# Shaping a minibinder for a cockroach lipocalin

The target is a lipocalin/cytosolic fatty-acid binding domain-containing protein from the cockroach Diploptera punctata. Its site spans several strands and their neighboring loops.

Target sequence: MKTVFVLVVVTILQVTPQEPCPPQDLNIDPKAFEGIWYVRATKPDIFQEDNNIKENYTNIDEDNDTVTGTVTTRVNGTKDEHSIATLMIMGRNLTRKYSTEGENNYTAIFEILAYDDQYIIEYGKPPEESKTGLVFIRYRDECPDNQTQDKVEEALINVCLNFSDFSVDKELNCN

Starting 80-residue minibinder: MSEREEEREELESFLSALSEEELRELASAFGLSSDGSKSELISQLLNSSSKNRELLWIISHMMALGFPFDSVLRFVEREI

A model of the two together, with the target as the first chain:
């Protein structure tokens, strides 16, 4: 009985850890980030009990390729934590500076894998090859429609990923 | 600059932004000594195993996305 469970787990692990293949050339306009986004899906599963991430980017500086806004994390709708995020965009790379009250600053580098007006797919690639990175999907709508989700799934396939490997923050379909 | 040097610089920036207490909790979650100064805790984490550095990279990006420290600490404990 236990041996069968071990074999199944090994098989699942061999299918699961896949890094994206390189996308075609793209440049993302800082204006593409303007407004409200919901982070609804990640790979690997990083969602915890308190992961309703909402972003609102309101300060677009096209001359310096920077975008600034607020990030709100909610705990089942009862407690909000707020922070300020600044993105610096260099082609498909972006540097995210995150701070609370200005003293605990740190930066992280992401790559854009695909985007349109309804979604953005981002990847935190570690410097060492063959390491597991972090992929996450921003949606304009907390409850994306079927057309948007179809586009996201096609975009993932184009970078050698499958949405079935993603963890979703609550039900994607909010009916 | 080599990929190892880039990783170290990014991780050092992340770890330097944490408080000494957060660094002690993080070292403890990895099963490392939680004794020492802030700089000693940072050095210990930077020189730890490849698996530990991979998790540090992931949680640095989780915190940049807006996850609070307690959430990333629980993530490390789940993955170890």
């Amino acid at each position: 009985m236990k041996t069968v469970f071990v074999l199944v787990v090994v098989t699942i692990l061999q299918v699961t850890p896949q890094e994206p293949c390189p996308p075609q050339d793209l440049n993302i306009d800082p204006k593409a980030f303007e407004g409200i986004w919901y982070v609804r899906a990640t790979k690997p599963d990083i969602f915890q009990e308190d992961n309703n991430i909402k972003e609102n980017y309101t300060n677009i500086d096209e001359d310096n390729d920077t975008v600034t806004g607020t990030v709100t994390t909610r705990v089942n709708g009862t407690k909000d934590e707020h922070s300020i995020a600044t993105l610096m965009i260099m082609g498909r790379n972006l540097t995210r500076k995150y701070s609370t009250e200005g003293e605990n600053n740190y930066t992280a580098i992401f790559e854009i894998l695909a985007y349109d007006d309804q979604y953005i797919i981002e990847y935190g690639k570690p410097p060492e090859e063959s390491k597991t990175g972090l992929v996450f999907i921003r949606y304009r709508d907390e409850c994306p429609d079927n057309q948007t989700q179809d586009k996201v799934e096609e975009a993932l396939i184009n970078v050698c990923l499958n949405f079935s490997d993603f963890s979703v923050d609550k039900e994607l379909n909010c009916n | 600059m080599s990929e190892r040097e880039e990783e170290r610089e990014e991780l050092e920036s992340f770890l330097s932004a944490l408080s000494e207490e957060e660094l002690r909790e993080l070292a403890s979650a990895f099963g490392l000594s939680s004794d020492g100064s802030k700089s000693e805790l940072i050095s210990q984490l930077l020189n730890s195993s490849s698996k530990n550095r991979e998790l540090l990279w992931i949680i640095s990006h989780m915190m940049a996305l807006g996850f609070p420290f307690d959430s990333v600490l629980r993530f490390v404990e789940r993955e170890i």

Nothing here has been assayed: all structures and effects on binding are a model's predictions. Each design is made from, and compared with, the best design so far.

## Helix 5 and the loop rim

Problem: Predict the direction in which R78L shifts affinity for the target.

Solution: Neither direction; predicted affinity is about the same. Binder Arg78 forms a salt bridge with target Asp45 and hydrogen-bonds to its backbone. Leucine gives up both and rests against target Gln48, suggesting that those bonds are dispensable or offset. The starting design stays.

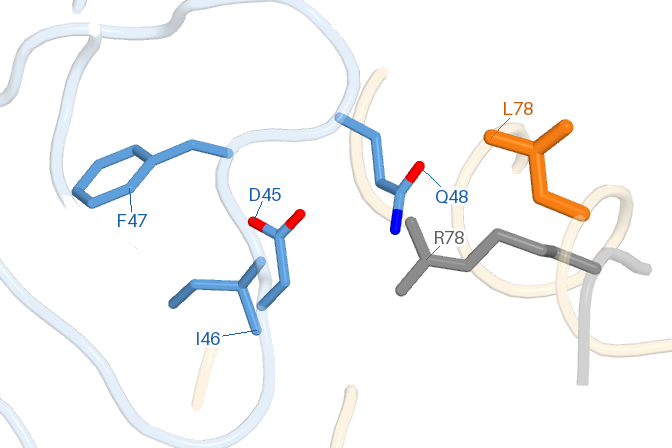
R78L, with the old side chain gray, the new one orange, and target Asp45, Ile46, Phe47 and Gln48 blue. Here and below, any dashes link polar atoms that lie close in one sampled model; the text counts only contacts that most of the models share.

## Helix 4 and its neighbors

Problem: What is the effect of E3W/S13Y/S60I/H61L on binding?

Solution: Negative, by prediction, so the set is dropped. Binder His61 hydrogen-bonds to the backbone of target Ile109. Leucine cannot, although it lies against target Phe110, Gly124 and Leu134. Binder Trp3 meets target Pro127 as glutamate does, while positions 13 and 60 remain marginal. The lost bond is a plausible cause, but it is not isolated.

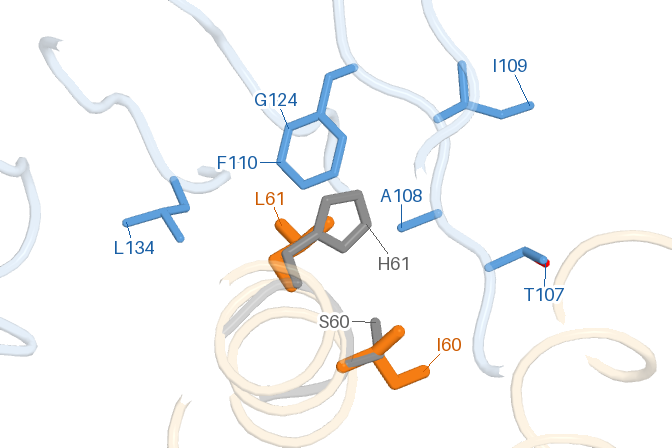
H61L and S60I near target Ala108, Ile109, Phe110 and Leu134.

Problem: True or false: compared with the best design so far, H61Y/F75Q changes binding very little.

Solution: False; predicted binding deteriorates, and neither substitution is kept. Binder Tyr61 preserves histidine's contacts and adds target Gly124 and Leu134. In helix 5, Gln75 exchanges phenylalanine's packing against target Ile46 for hydrogen bonds to target Gln48 and the Asp45 backbone. Extra bulk at 61 or lost nonpolar contact at 75 could be responsible.

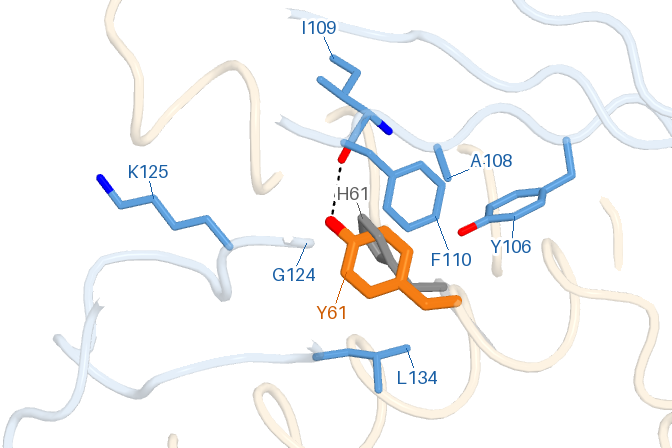
H61Y among target Ala108, Ile109, Phe110, Gly124 and Leu134.

Problem: Which way does E3A/E54L shift affinity?

Solution: Neither way; affinity is expected to hold, and the starting design remains. Binder Leu54 loses glutamate's hydrogen bonds to target Thr132 and its contact with target Lys131, while Ala3 only grazes target Pro127. These contacts may matter little, or a new bond from the binder's Ala64 backbone to target Tyr106 may compensate.

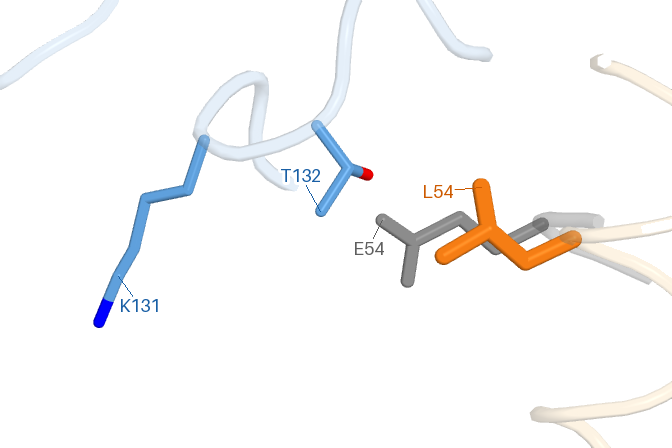
E54L beside target Lys131 and Thr132.

Problem: What is the effect of L65N on binding?

Solution: Positive, the model predicts, and Asn65 is carried forward. At the end of helix 4, asparagine keeps leucine's contact with target Phe136, adds target Phe110 and hydrogen-bonds to target Arg138. A small amide seems to suit this mix of aromatic rings and a charged hydrogen-bond donor. Binder Trp57 and Ile58 also gain contact with target Leu134.

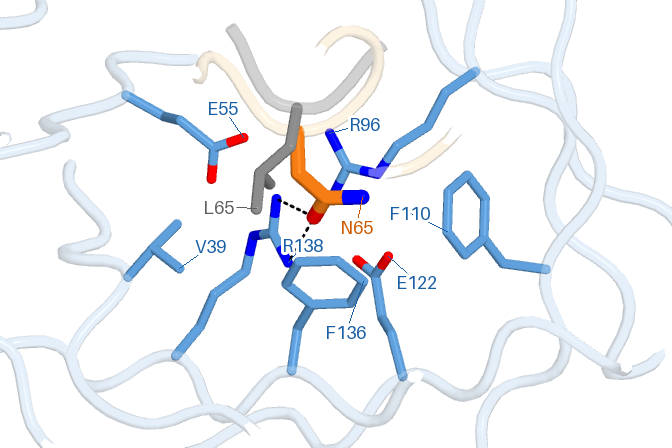
L65N with target Phe110, Glu122, Phe136 and Arg138.

## The flanking helices

Problem: True or false: D70E/R74K changes binding very little.

Solution: True, as modelled, so the pair is left behind. In helix 5, the longer Glu70 reaches target Val75 but also nears the like charge of target Glu81. Binder Lys74 retains arginine's salt bridge to target Glu49 while losing its hydrogen bond to target Asn76. Small gains and costs may cancel.

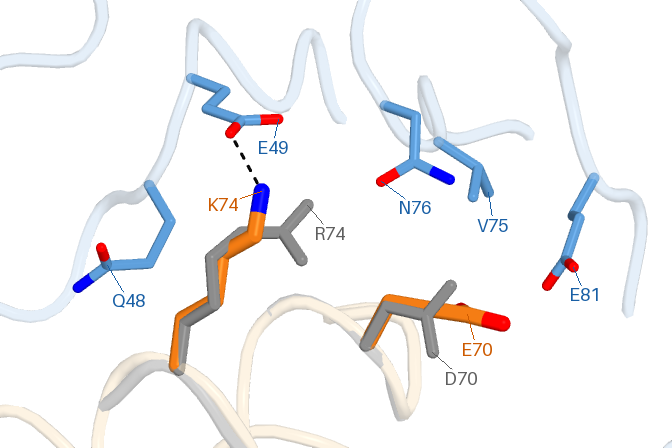
R74K and D70E near target Glu49, Val75, Asn76 and Glu81.

Problem: Predict how E10N moves affinity.

Solution: In neither direction; computed affinity is essentially unchanged. Glu10, in binder helix 1, only brushes target Thr107, Ala108 and Ile109, and the shorter asparagine makes no lasting contact. There is apparently little to lose, and Glu10 stays.

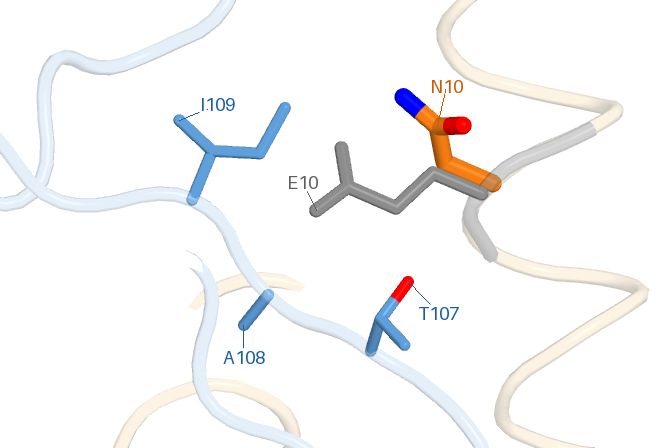
E10N alongside target Thr107, Ala108 and Ile109.

Problem: How does E22K/F75Y affect binding?

Solution: Positively, by prediction, and both substitutions are kept. Glu22 in binder helix 2 has no stable partner, whereas lysine reverses the charge and forms a salt bridge with target Glu103. Binder Tyr75 keeps an aromatic ring against target Ile46, though contact with target Gln48 goes. Binder Glu10 and His61 also gain hydrogen bonds to the target's Ile109 backbone. The salt bridge is an appealing explanation, but neither substitution is tested alone.

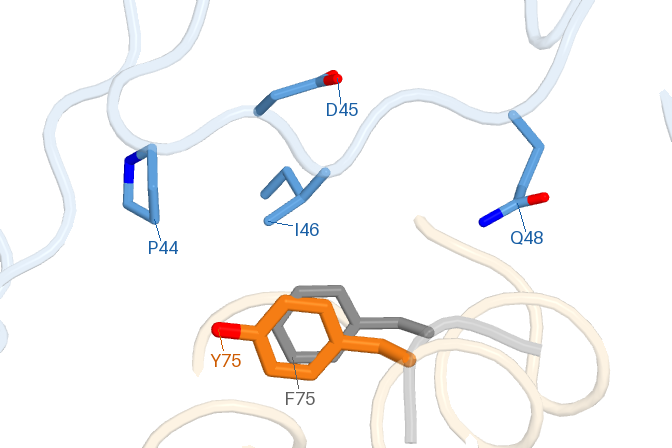
F75Y beside target Pro44, Asp45, Ile46 and Gln48.

## The strand face and its edge

Problem: True or false: K22Q/A64E/N65F/S71N leaves binding much as it is.

Solution: False; predicted binding deteriorates greatly, and the set is discarded. Binder Gln22 loses the salt bridge to target Glu103, and Phe65 loses the hydrogen bond to target Arg138 while reaching target Val39, Ile46 and Ile53. Binder Glu64 gains a salt bridge to target Arg96, and Asn71 bonds through its backbone to target Gln48. The whole binder shifts, perhaps to accommodate the larger side chains at 64 and 65, although no single cause can be assigned.

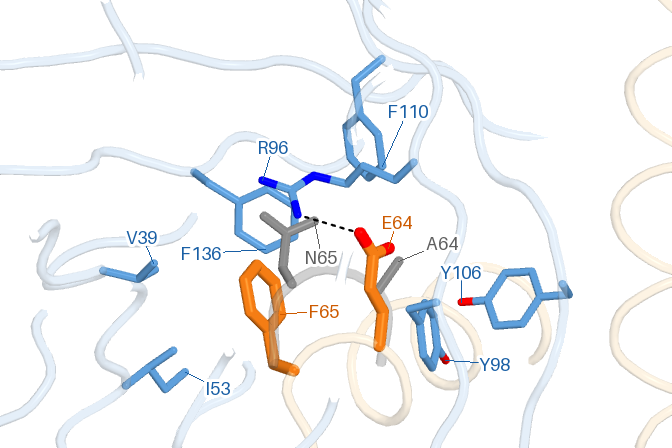
N65F and A64E among target Val39, Ile53, Arg96, Phe110 and Phe136.

Problem: In which direction does S13E shift affinity?

Solution: Neither; modelled affinity stays level, and Ser13 remains. In binder helix 1, serine hardly reaches the target, while glutamate lies against target Tyr106 and hydrogen-bonds to the side chain and backbone of target Thr107. However, binder Glu10 loses its bond to target Ile109, which may offset the gain.

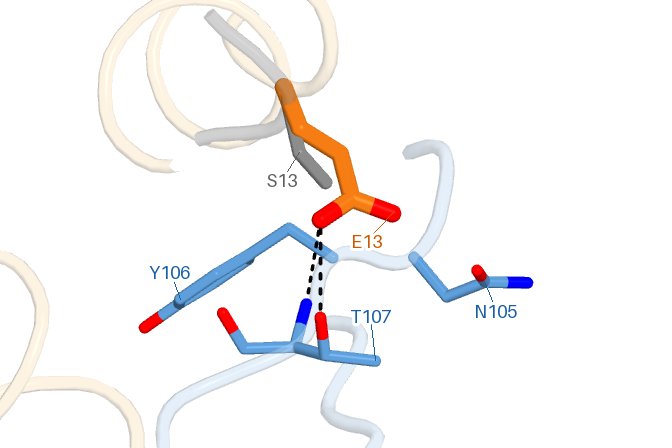
S13E next to target Asn105, Tyr106 and Thr107.

Problem: Give a verdict on the effect of E3R/E10L/S60H/H61N on binding.

Solution: Positive, as computed, and all four are carried forward. Binder Arg3 removes a like-charge pairing with target Glu128 and hydrogen-bonds to the backbone of target Pro126. Binder Leu10 trades a hydrogen bond for packing against target Thr107 and Ile109.

In helix 4, Ser60 offers a backbone bond to target Tyr106, whereas His60 lies against target Tyr106 and Ala108 and bonds to the target's Thr107 backbone. The smaller Asn61 keeps only target Phe110 of histidine's partners, so the bond to target Ile109 is evidently not essential. Better charge matching and closer cover of this strand may both contribute.

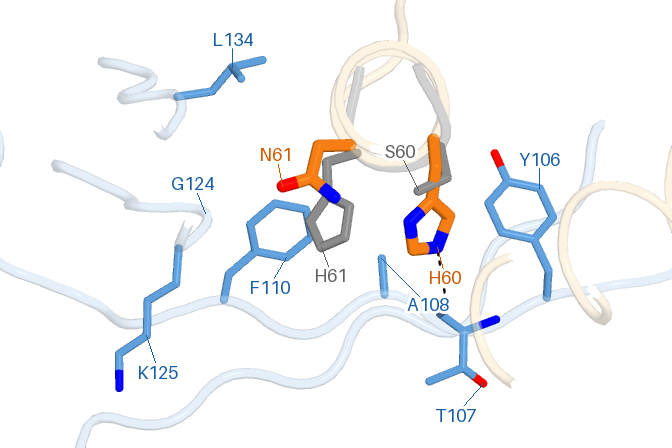
H61N and S60H with target Tyr106, Thr107, Ala108 and Phe110.

## Around the turn between helices 4 and 5

Problem: True or false: P68V makes little difference to binding.

Solution: True, according to the model, so Pro68 stays. In the binder's loop, valine keeps proline's contact with target Thr73 and swaps target Val75 for Glu81. One small nonpolar side chain seems to serve about as well as the other.

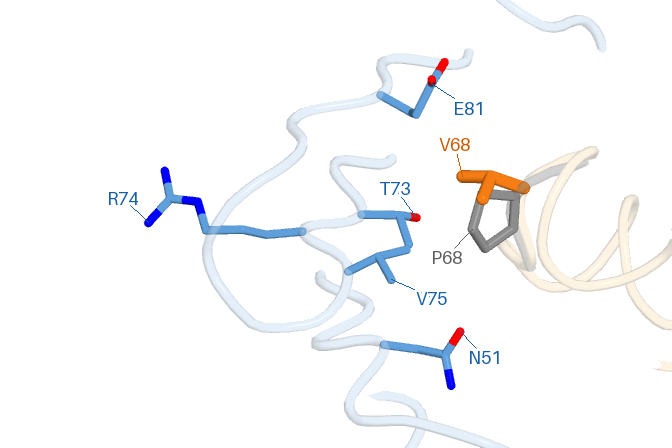
P68V near target Thr73, Val75 and Glu81.

Problem: Predict which way S13L/N61V/M63I/R74Y moves affinity.

Solution: Downward; predicted affinity drops sharply, and none is kept. Binder Val61 adds target Leu134 and Phe136, and Ile63 settles against target Tyr106. Yet binder Leu13 finds no partner, Tyr74 loses the bond to target Asn76, and helix 1 loses contacts with target Thr107, Glu128 and Glu129. Valine and isoleucine branch close to the backbone and might strain helix 4, but the contacts do not single out a cause.

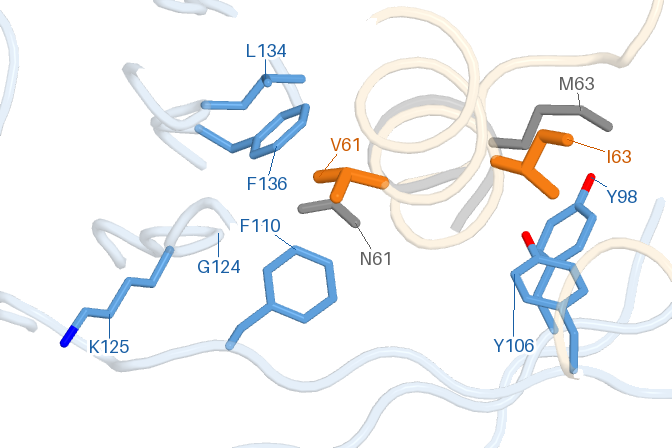
N61V and M63I among target Tyr106, Phe110, Leu134 and Phe136.

Problem: What effect does S13E/A64V/R74K/R78K have on binding?

Solution: Neutral, by prediction, and the set is not adopted. Binder Val64 touches more of the strand face than alanine, including target Arg96, Tyr98 and Ala108, and Glu13 again bonds to target Thr107. The two lysines lose the arginines' hydrogen bonds to target Asn76 and Asp45. The gains and losses may balance.

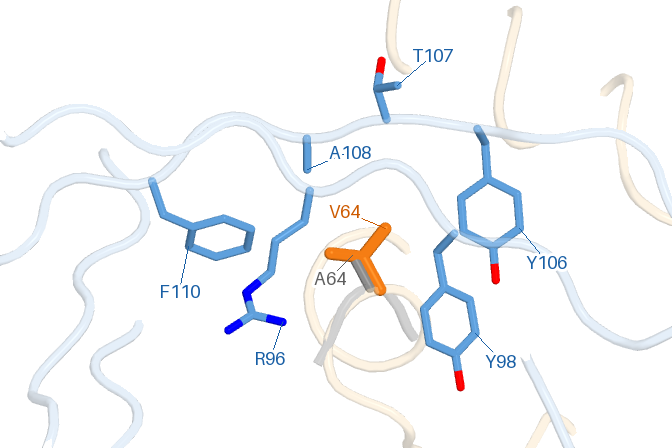
A64V with target Arg96, Tyr98, Tyr106, Ala108 and Phe110.

Problem: True or false: R74V changes binding very little.

Solution: True; expected binding is similar, and Arg74 stays. Valine in helix 5 still touches target Gln48 but cannot hydrogen-bond to target Asn76. As with lysine here, losing that bond appears to cost little.

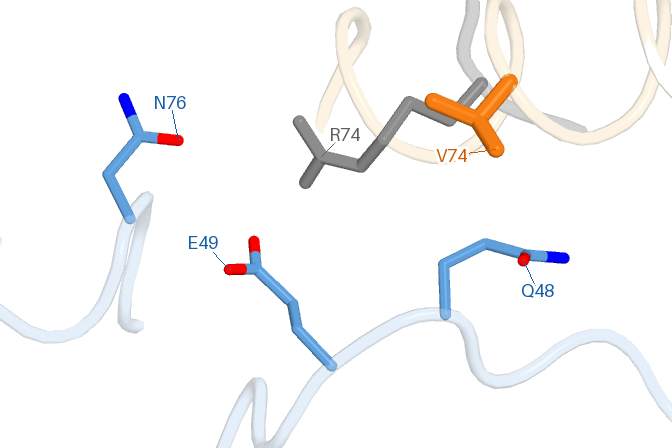
R74V beside target Gln48, Glu49 and Asn76.

## In and around the target's proline and glutamate loop

Problem: Which way does I58N move affinity?

Solution: Neither way in the prediction, so Ile58 is retained. Both side chains reach from helix 4 to target Leu134, suggesting that this contact does not demand a hydrophobic residue. Elsewhere, binder Arg53 gains a salt bridge to target Glu129, and binder Arg74 loses its bond to target Asn76.

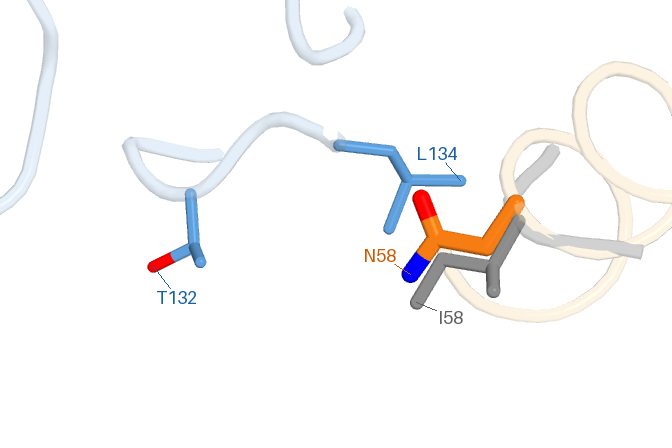
I58N near target Thr132 and Leu134.

Problem: What verdict describes the effect of R4K/R78A on binding?

Solution: Neutral, as modelled, and the best design so far stands. In helix 1, Lys4 preserves arginine's positive charge and salt bridge to target Glu129. Binder Ala78 loses the bond to the target's Asp45 backbone, which again looks dispensable.

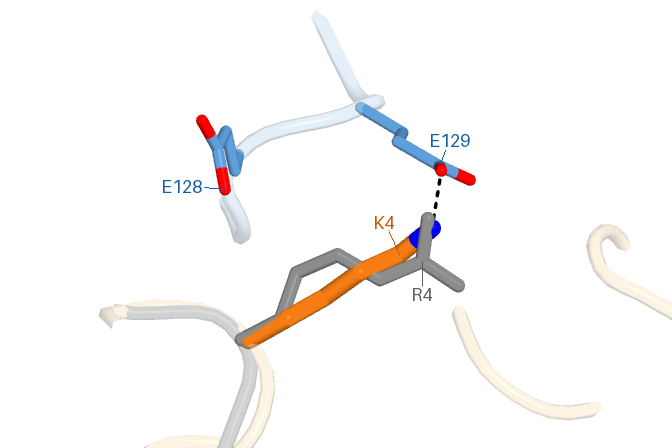
R4K beside target Glu128 and Glu129.

Problem: True or false: compared with the best design so far, E7L/R78E changes binding very little.

Solution: False; predicted binding weakens, and the pair is dropped. Binder Leu7 keeps contact with target Pro127 but loses glutamate's hydrogen bond to the target's Glu128 backbone, and its helix 1 neighbors Arg3 and Leu10 lose packing. Binder Glu78 gives up the bond to target Asp45. Since leucine, lysine and alanine are tolerated at 78, the likelier causes are the change at 7 or a negative charge at 78 near an acidic loop.

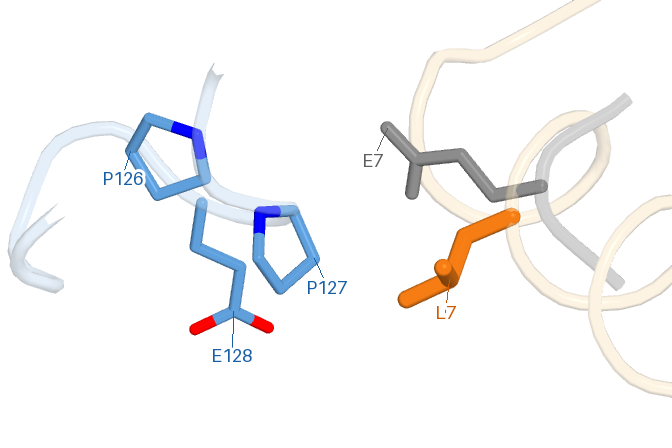
E7L with target Pro126, Pro127 and Glu128.

## The whole interface

The best design overall carries E3R/E10L/E22K/S60H/H61N/L65N/F75Y. It is predicted to bind far better than the starting design, with a confidently modelled interface.

Final sequence: MSRREEERELLESFLSALSEEKLRELASAFGLSSDGSKSELISQLLNSSSKNRELLWIIHNMMANGFPFDSVLRYVEREI

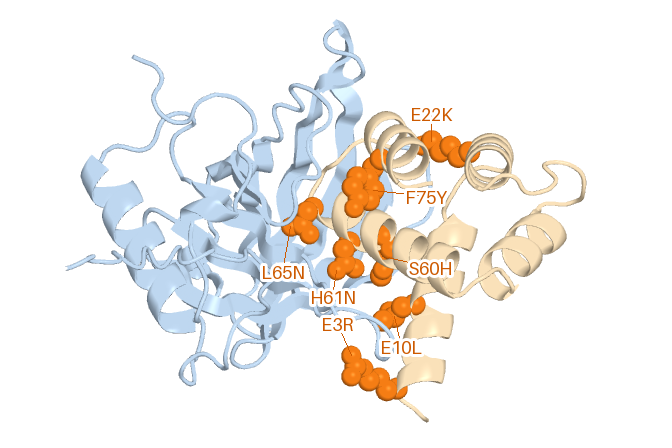
The final complex, with the target pale blue, the binder pale orange, and side chains that differ from the start as orange spheres.

Against the target's strands, the predictions favor compact polar side chains on helix 4. The clearest case is binder Asn65, which meets target Phe136 and Arg138 and is the only improvement made alone. With less certainty, because they arrive in a group, the predictions favor binder Asn61 against target Phe110, and a polar ring at 60 and leucine at 10 along target Tyr106 to Ile109.

At the loops, they favor positive charges at binder positions 3, 4 and 22, facing target Glu128, Glu129 and Glu103. The favored designs also keep a hydrogen-bonding glutamate at 7 and aromatic rings on nonpolar patches: binder Trp57 on target Pro126 and Pro127, and binder Phe67 and Tyr75 on target Ile46.

The predictions disfavor combinations containing leucine, valine or tyrosine at binder position 61, glutamate at 64 with phenylalanine at 65, glutamine at 75, or leucine at 7 with glutamate at 78. Binder positions 13, 58, 68, 74 and 78 accept some substitutions, but adding or exchanging contacts there brings no predicted gain.